# Side-chain requirements of a minibinder against the Porcine circovirus 1 Rep endonuclease domain

A surface that mixes aromatic and aliphatic side chains with charged ones poses a chemical problem: a binder has to shield the nonpolar groups from water without leaving their polar neighbours buried and unpaired. The site considered here, on the endonuclease domain of the replication-associated protein (Rep) of Porcine circovirus 1, is such a surface.

The target sequence is: PQPHKRWVFTLNNPSEEEKNKIRELPISLFDYFVCGEEGLEEGRTPHLQGFANFAKKQTFNKVKWYFGARCHIEKAKGTDQQNKEYCSKEGHILIECGAP

The starting design, a helical minibinder of 93 residues, is: SEDEDDDENAADNDTPEEKKIRQMIMNMMSKLAGNIFALLRMLRALGSPLAKEAKELLHELYAVNPDATNKSVYRKAMKVRKKFEALVKKVFQ

The predicted pose of the binder on its target:
């Protein structure tokens, strides 16, 4: 697996513990990081939608280690700004650090 | 600083057995992270200055390279676990 700098993740039905783990990640890992909460309206499935531009390229194993085994992760497409807009589109930001 | 015995990308060349062992180590590290996090939450609720030490341990654990040799990953994880056990002792004495 080739290391890659920019990643997206989703996590369905996150627990409070899983959300707090995300909040406690070292901010020095990232040039930019944003994680939004989505699906909070009645009748929808709550989920996290996140985007990370890591300070250094990360392998899949490292990203899985940071975000958690239940996360689905993929290499990011689009610009940091596009991913910021996508992850923040429902207006509920769990955490954001750095600049796109 | 890097451990001179570590191959930073050893995971790329894992045999099937080494992959299984790596997964077992990563499961243990995830449990350790959860335990450190629970302690951190408790210490923050109490206003304890030891919360900083718990946060530093959590960050040290995240710094362990999961792609290194299984020996190295395990050794570094156990070092954090030993420090965590010492911190628990401080908190509850």
């Amino acid at each position: 697996p080739q290391p890659h700098k920019r990643w997206v993740f989703t996590l369905n039905n996150p627990s409070e513990e899983e959300k707090n783990k995300i909040r406690e990640l070292p901010i020095s890992l990232f040039d930019y990081f944003v994680c939004g909460e989505e699906g909070l309206e009645e009748g929808r499935t709550p989920h996290l939608q996140g985007f990370a531009n890591f300070a250094k390229k990360q392998t899949f194993n490292k990203v899985k280690w940071y975000f958690g085994a239940r996360c689905h992760i993929e290499k990011a497409k689009g610009t940091d700004q596009q991913n910021k807009e996508y992850c923040s589109k429902e207006g509920h930001i769990l955490i954001e650090c750095g600049a796109p | 600083s890097e451990d001179e015995d570590d191959d930073e990308n050893a995971a790329d060349n894992d045999t099937p057995e080494e992959k299984k062992i790596r997964q077992m180590i990563m499961n243990m590290m995830s449990k350790l992270a959860g335990n450190i996090f629970a302690l951190l939450r408790m210490l923050r609720a109490l206003g304890s200055p030891l919360a900083k030490e718990a946060k530093e341990l959590l960050h040290e654990l995240y710094a362990v390279n999961p792609d290194a040799t299984n020996k190295s990953v395990y050794r570094k994880a156990m070092k954090v676990r030993k420090k965590f056990e010492a911190l628990v002792k401080k908190v509850f004495q």

All structures and effects on binding described here are inferred by computation, and none is measured. Each mutant is compared with the baseline, the best design up to that point.

## 1. M26->W

The change M26->W, in helix 2 of the binder, is expected to reduce affinity greatly. Methionine lies against target W65, and tryptophan keeps that contact while also reaching target K64. Elsewhere, binder L58 meets target E24, but binder Y62 loses its backbone hydrogen bond to target W65 and binder P66 parts from target N61. The rigid indole probably does not fit where a flexible methionine does, and so shifts its neighbours. M26 is retained.

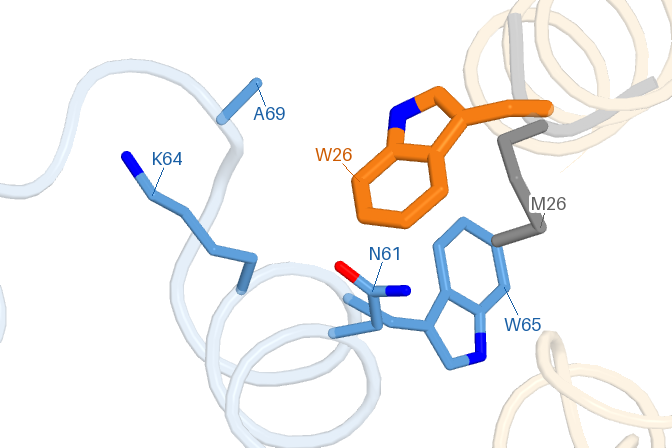
M26->W, with the old side chain in gray, the new one in orange, and target N61, K64, W65 and A69 in blue. Throughout, dashed lines are the polar contacts of just the one model drawn; a bond that most other predictions lack is treated as absent in the text.

## 2. D12->E

Lengthening an acidic loop residue through D12->E is predicted to be neutral. Aspartate and glutamate both merely graze target P1. The added methylene preserves the charge and finds no new partner, and the starting design remains the baseline.

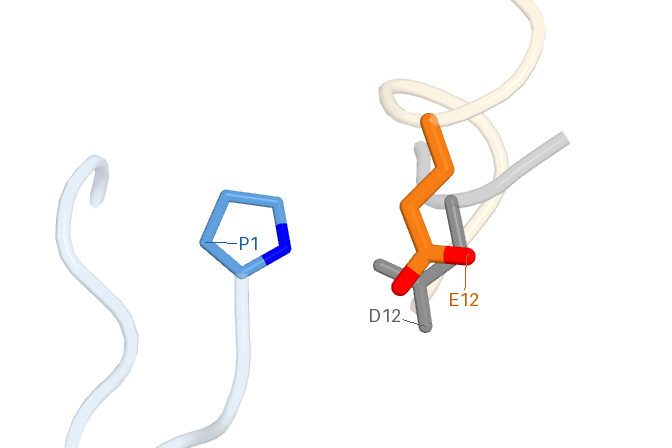
D12->E beside target P1.

## 3. A33->L

The A33->L mutant, altered in helix 2, is predicted to bind better. Alanine scarcely reaches target W65, whereas leucine rests against it. Binder L61 also gains a backbone hydrogen bond to that tryptophan, although binder F37 loses contact with target N20. The likely benefit is that a longer aliphatic side chain covers more of the indole, removing nonpolar surface from water. This mutant becomes the baseline.

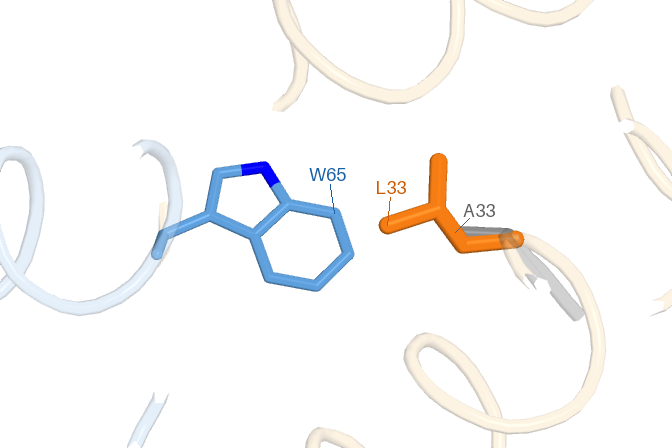
A33->L next to target W65.

## 4. Y62->L

In helix 3, Y62->L is expected to leave affinity essentially unchanged. Leucine preserves the tyrosine's contacts with target L25, P26 and Y66 and its backbone hydrogen bond to target W65, but no longer lies against that tryptophan. Nearby, binder L33 reaches target K21, while binder F37 exchanges that lysine for target N20. Binder E4 also forms a salt bridge with target K56. A smaller hydrophobe seems able to do most of the tyrosine's work, but Y62 stays.

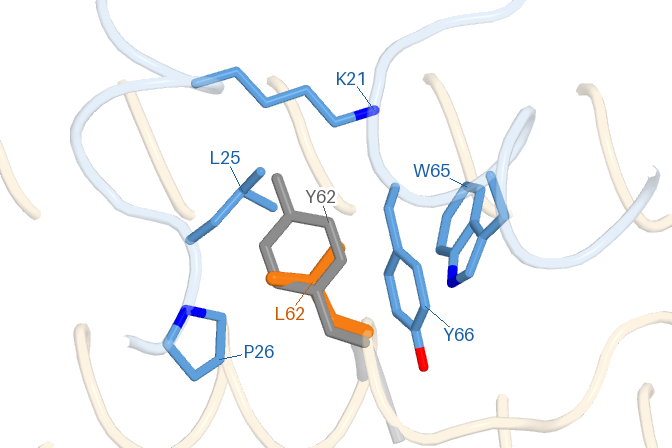
Y62->L among target K21, L25, P26, W65 and Y66.

## 5. H59->M

With H59->M, also in helix 3, the design is predicted to bind about as well as the baseline. Methionine takes over the histidine's contact with target P26. Binder K55 gains a salt bridge to target E24 and a hydrogen bond to its backbone, and binder F37 regains target N20. These additions bring no evident advantage, and the change is not kept.

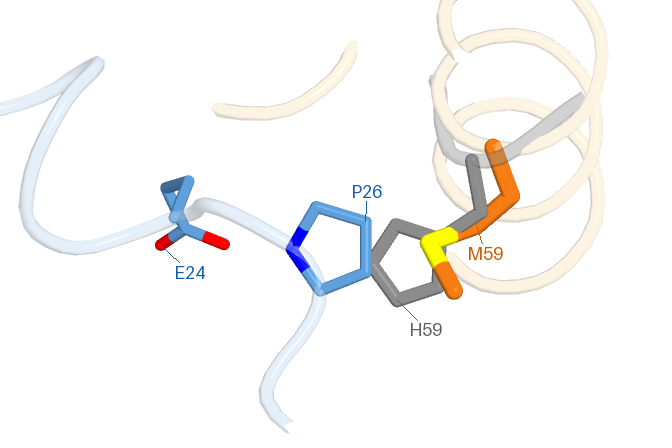
H59->M with target E24 and P26.

## 6. D12->E

On the baseline that now carries L33, D12->E is again predicted to be neutral. Either acid rests against target P1 here. Binder F37 picks up target E17 and N20, while binder N65 and D67 lose close contact with target K62 and N61, respectively. The length of this side chain appears unimportant, and D12 remains.

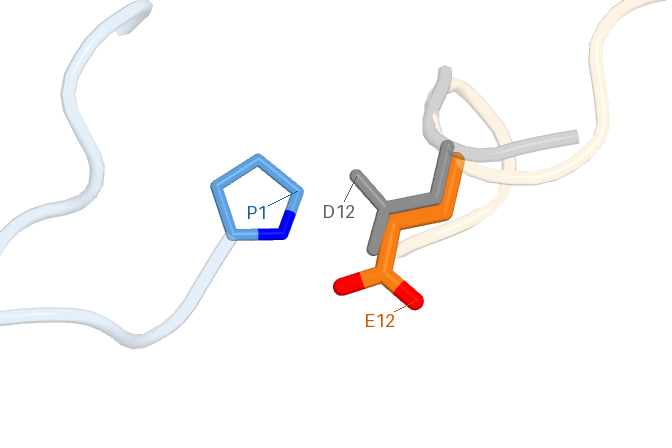
D12->E and the neighbouring target residue P1.

## 7. R44->N

Little effect on affinity is expected from R44->N in helix 2. Arginine forms a salt bridge with target E24, whereas the shorter, uncharged asparagine makes no lasting contact with the target. Binder K55 pairs with that glutamate instead, which may compensate, and binder D67 loosens against target N61. The arginine's ion pair thus looks replaceable, although the baseline keeps it.

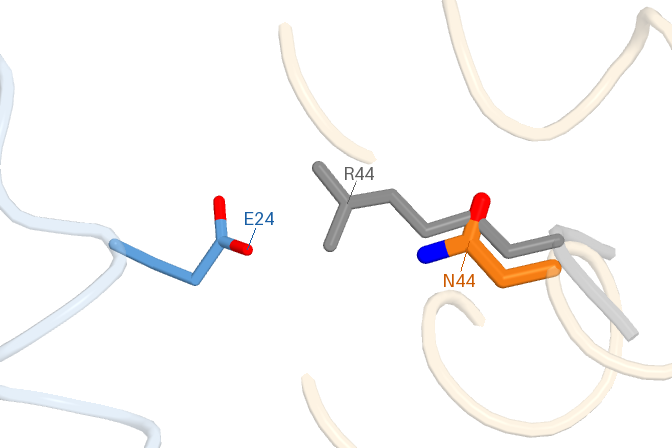
R44->N opposite target E24.

## 8. H59->F

The helix 3 change H59->F is predicted to be slightly beneficial. Both rings sit against target P26, and the other contacts are unaltered, so the contact pattern alone does not explain the gain. Plausibly the nonpolar phenyl ring suits the proline ring and is easier to withdraw from water than an imidazole. F59 joins L33 in the baseline.

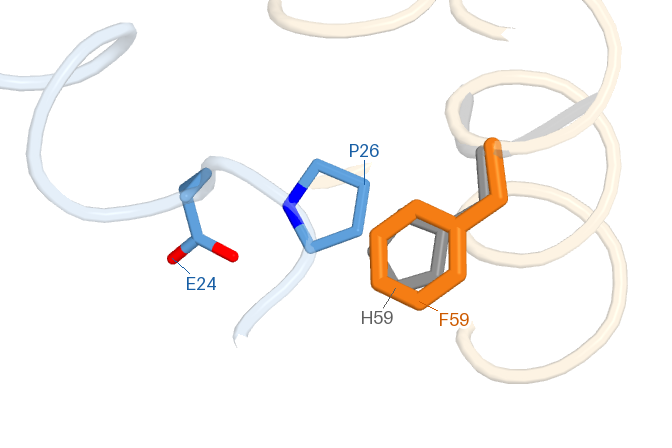
H59->F near target E24 and P26.

## 9. Y62->L

Made in the presence of F59, Y62->L is expected to give neither a stronger nor a weaker binder. Both residues touch target L25, P26 and Y66 and retain the backbone hydrogen bond to target W65. This suggests once more that the phenolic hydroxyl contributes little. The baseline is unchanged.

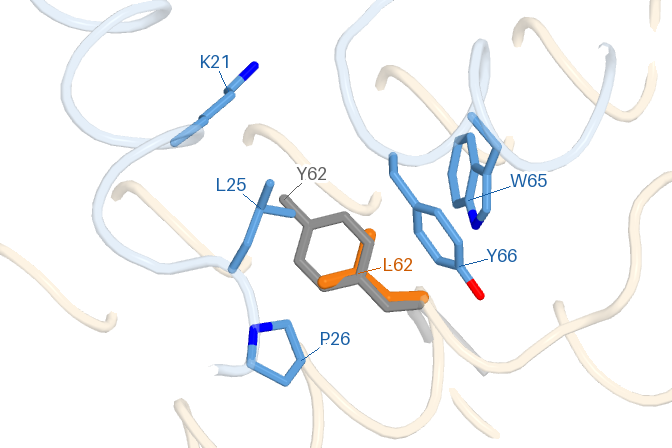
Y62->L with target K21, L25, P26, W65 and Y66 around it.

## 10. N65->D

The N65->D mutant, altered in the binder loop after helix 3, is predicted to bind much like the baseline. Asparagine lies alongside target K62, while aspartate only brushes it. Although a carboxylate could pair with lysine, no salt bridge appears in the model, so a nearby opposite charge seems insufficient in itself. Binder N65 is retained.

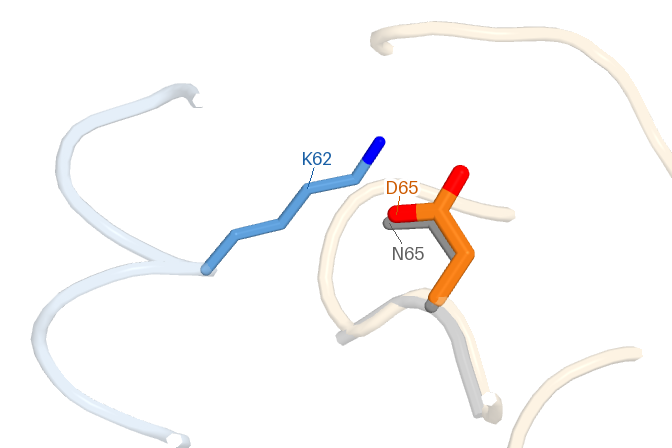
N65->D beside target K62.

## 11. F59->N

Placing a small amide in helix 3 through F59->N is predicted to be roughly neutral. Asparagine still meets target P26, binder F37 reaches target E17, and binder K55 engages target E24 through a salt bridge and a hydrogen bond to its backbone. These gains may offset the loss of the ring, or the preference for phenylalanine may simply be small. F59 stays in the baseline.

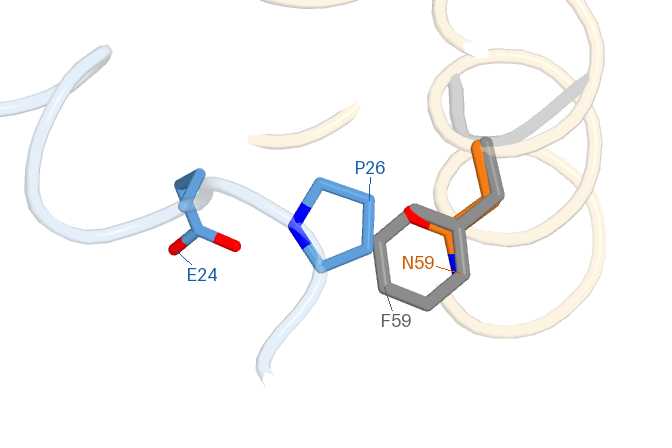
F59->N with target E24 and P26.

## 12. F59->W

At the same position, F59->W is expected to produce a weaker binder. Tryptophan maintains contact with target P26 and adds a hydrogen bond to the backbone of target E24, while binder R41 forms a salt bridge with target E17. The contacts do not account for the decline. Since histidine, methionine, asparagine and phenylalanine are all tolerated, the indole may be too bulky. The change is discarded.

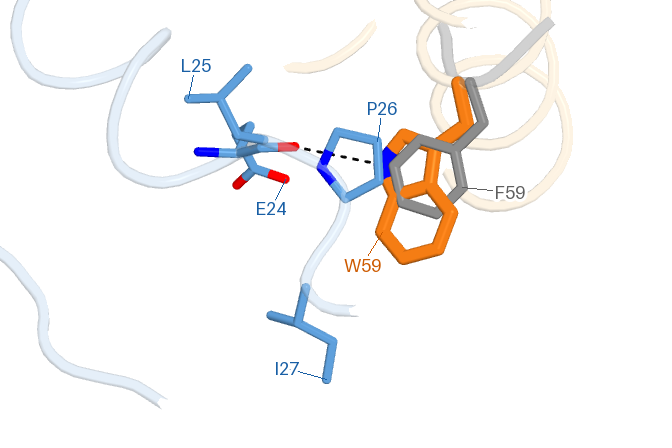
F59->W alongside target E24, L25, P26 and I27.

## 13. R41->Y

No appreciable shift in affinity is predicted for R41->Y in helix 2. Arginine hardly meets target N20, whereas tyrosine lies against target N20 and E24 and forms a hydrogen bond with the latter. Binder L61, however, loses its backbone hydrogen bond to target W65. The local gain and the more distant loss may cancel, and R41 is kept.

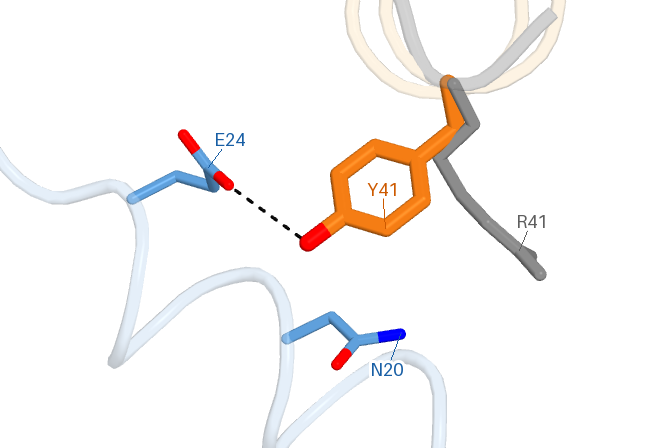
R41->Y facing target N20 and E24.

## 14. Y62->W

Enlarging this helix 3 aromatic residue by Y62->W is expected to enhance affinity slightly. Tryptophan keeps the contacts with target L25, P26 and Y66 and the backbone hydrogen bond to target W65, and it now also presses against target E24 and W65. The broader ring probably spans the gap between these two stretches of the target more fully. W62 is carried forward with L33 and F59.

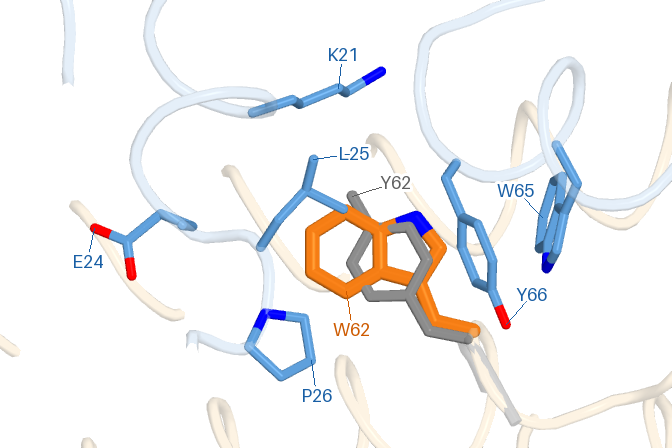
Y62->W among target K21, E24, L25, P26, W65 and Y66.

## 15. F37->Q

The F37->Q mutant, changed in helix 2, is predicted to bind about as well as the new baseline. Phenylalanine covers target N20, K21 and E24, while glutamine touches only the lysine. These partners are all polar, so covering them with a phenyl ring may yield little hydrophobic benefit. The baseline retains F37.

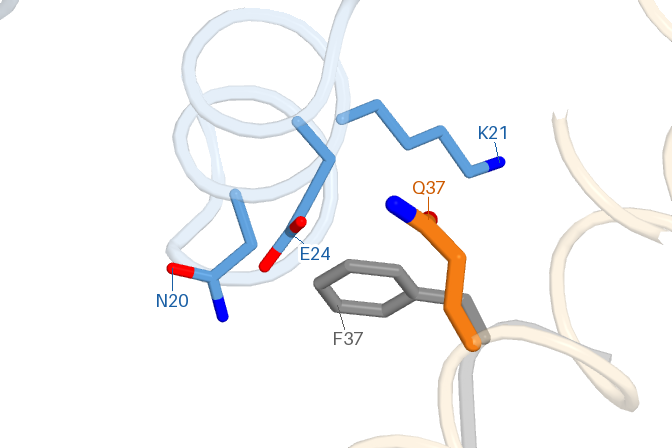
F37->Q near target N20, K21 and E24.

## 16. L33->N

Also in helix 2, L33->N is predicted to be deleterious. Asparagine gives up the leucine's contact with target W65 and only skims target E17 and K21. Binder W62 exchanges target Y66 for target K21, binder P66 leaves target W65, and binder D12 leaves target P1, although binder K55 gains close contact and a salt bridge with target E24. Considered together with alanine, this suggests that the position needs both reach and nonpolar character. L33 is retained.

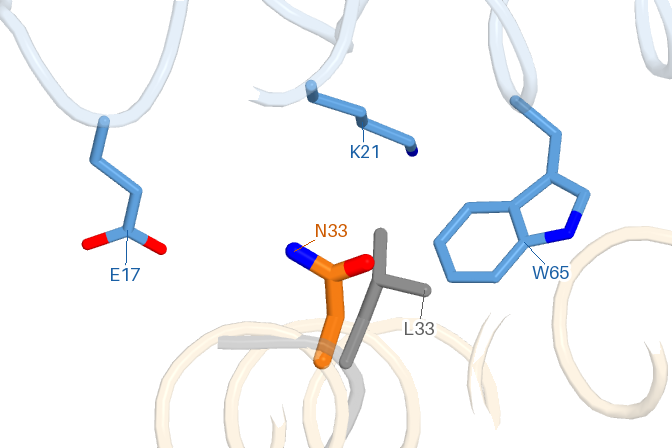
L33->N with target E17, K21 and W65.

## 17. W62->R

With W62->R in helix 3, the design is predicted to bind worse. Arginine donates hydrogen bonds to the backbone of target K21 and E24, still touches target L25, and keeps the backbone hydrogen bond to target W65. It loses the indole's snug fit against target E24, P26, W65 and Y66, while binder F37 and P66 separate from target N20 and W65, respectively. Because leucine, tyrosine and tryptophan all serve here, the likely cause is the substitution of a charged group for nonpolar surface. W62 stays.

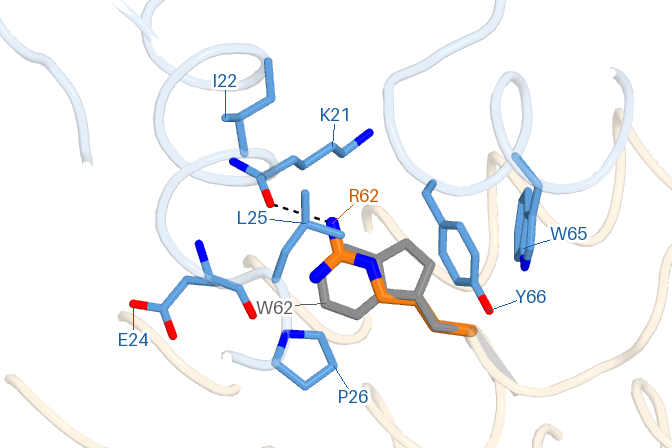
W62->R amid target K21, I22, E24, L25, P26, W65 and Y66.

## The resulting design and the preferences of the site

The best design overall is mutant 14, which carries A33->L/H59->F/Y62->W and is predicted to bind far better than the starting design.

Its sequence is: SEDEDDDENAADNDTPEEKKIRQMIMNMMSKLLGNIFALLRMLRALGSPLAKEAKELLFELWAVNPDATNKSVYRKAMKVRKKFEALVKKVFQ

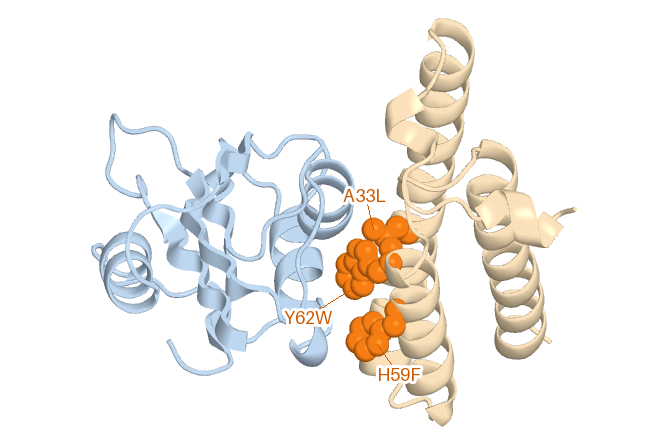
The whole final complex, with the target in pale blue, the binder in pale orange, and the side chains that differ from the start as orange spheres.

The interface is modelled with confidence and centres on target W65, which is surrounded by binder M26, M29, L33, L61, W62 and P66 and forms backbone hydrogen bonds with binder L61 and W62. Binder W62 also extends to target E24, L25, P26 and Y66, and binder F59 adjoins the same proline. At the margins, binder F37 and R44 meet the target helix bearing E24, and the binder loop from N65 to D67 lies along target T59, N61 and K62.

The predictions favor nonpolar side chains of suitable size at the centre of the binder's interface: methionine at 26, leucine at 33, and a hydrophobic residue at 62, where tryptophan holds a slight lead. Phenylalanine is mildly preferred to histidine at 59. Binder positions 12, 37, 41, 44 and 65 tolerate the changes examined, and extra polar contacts around target E24 bring no consistent predicted gain. The choices to avoid, according to the models, are tryptophan at 59 and especially at 26, a short or polar residue at 33, and arginine at 62.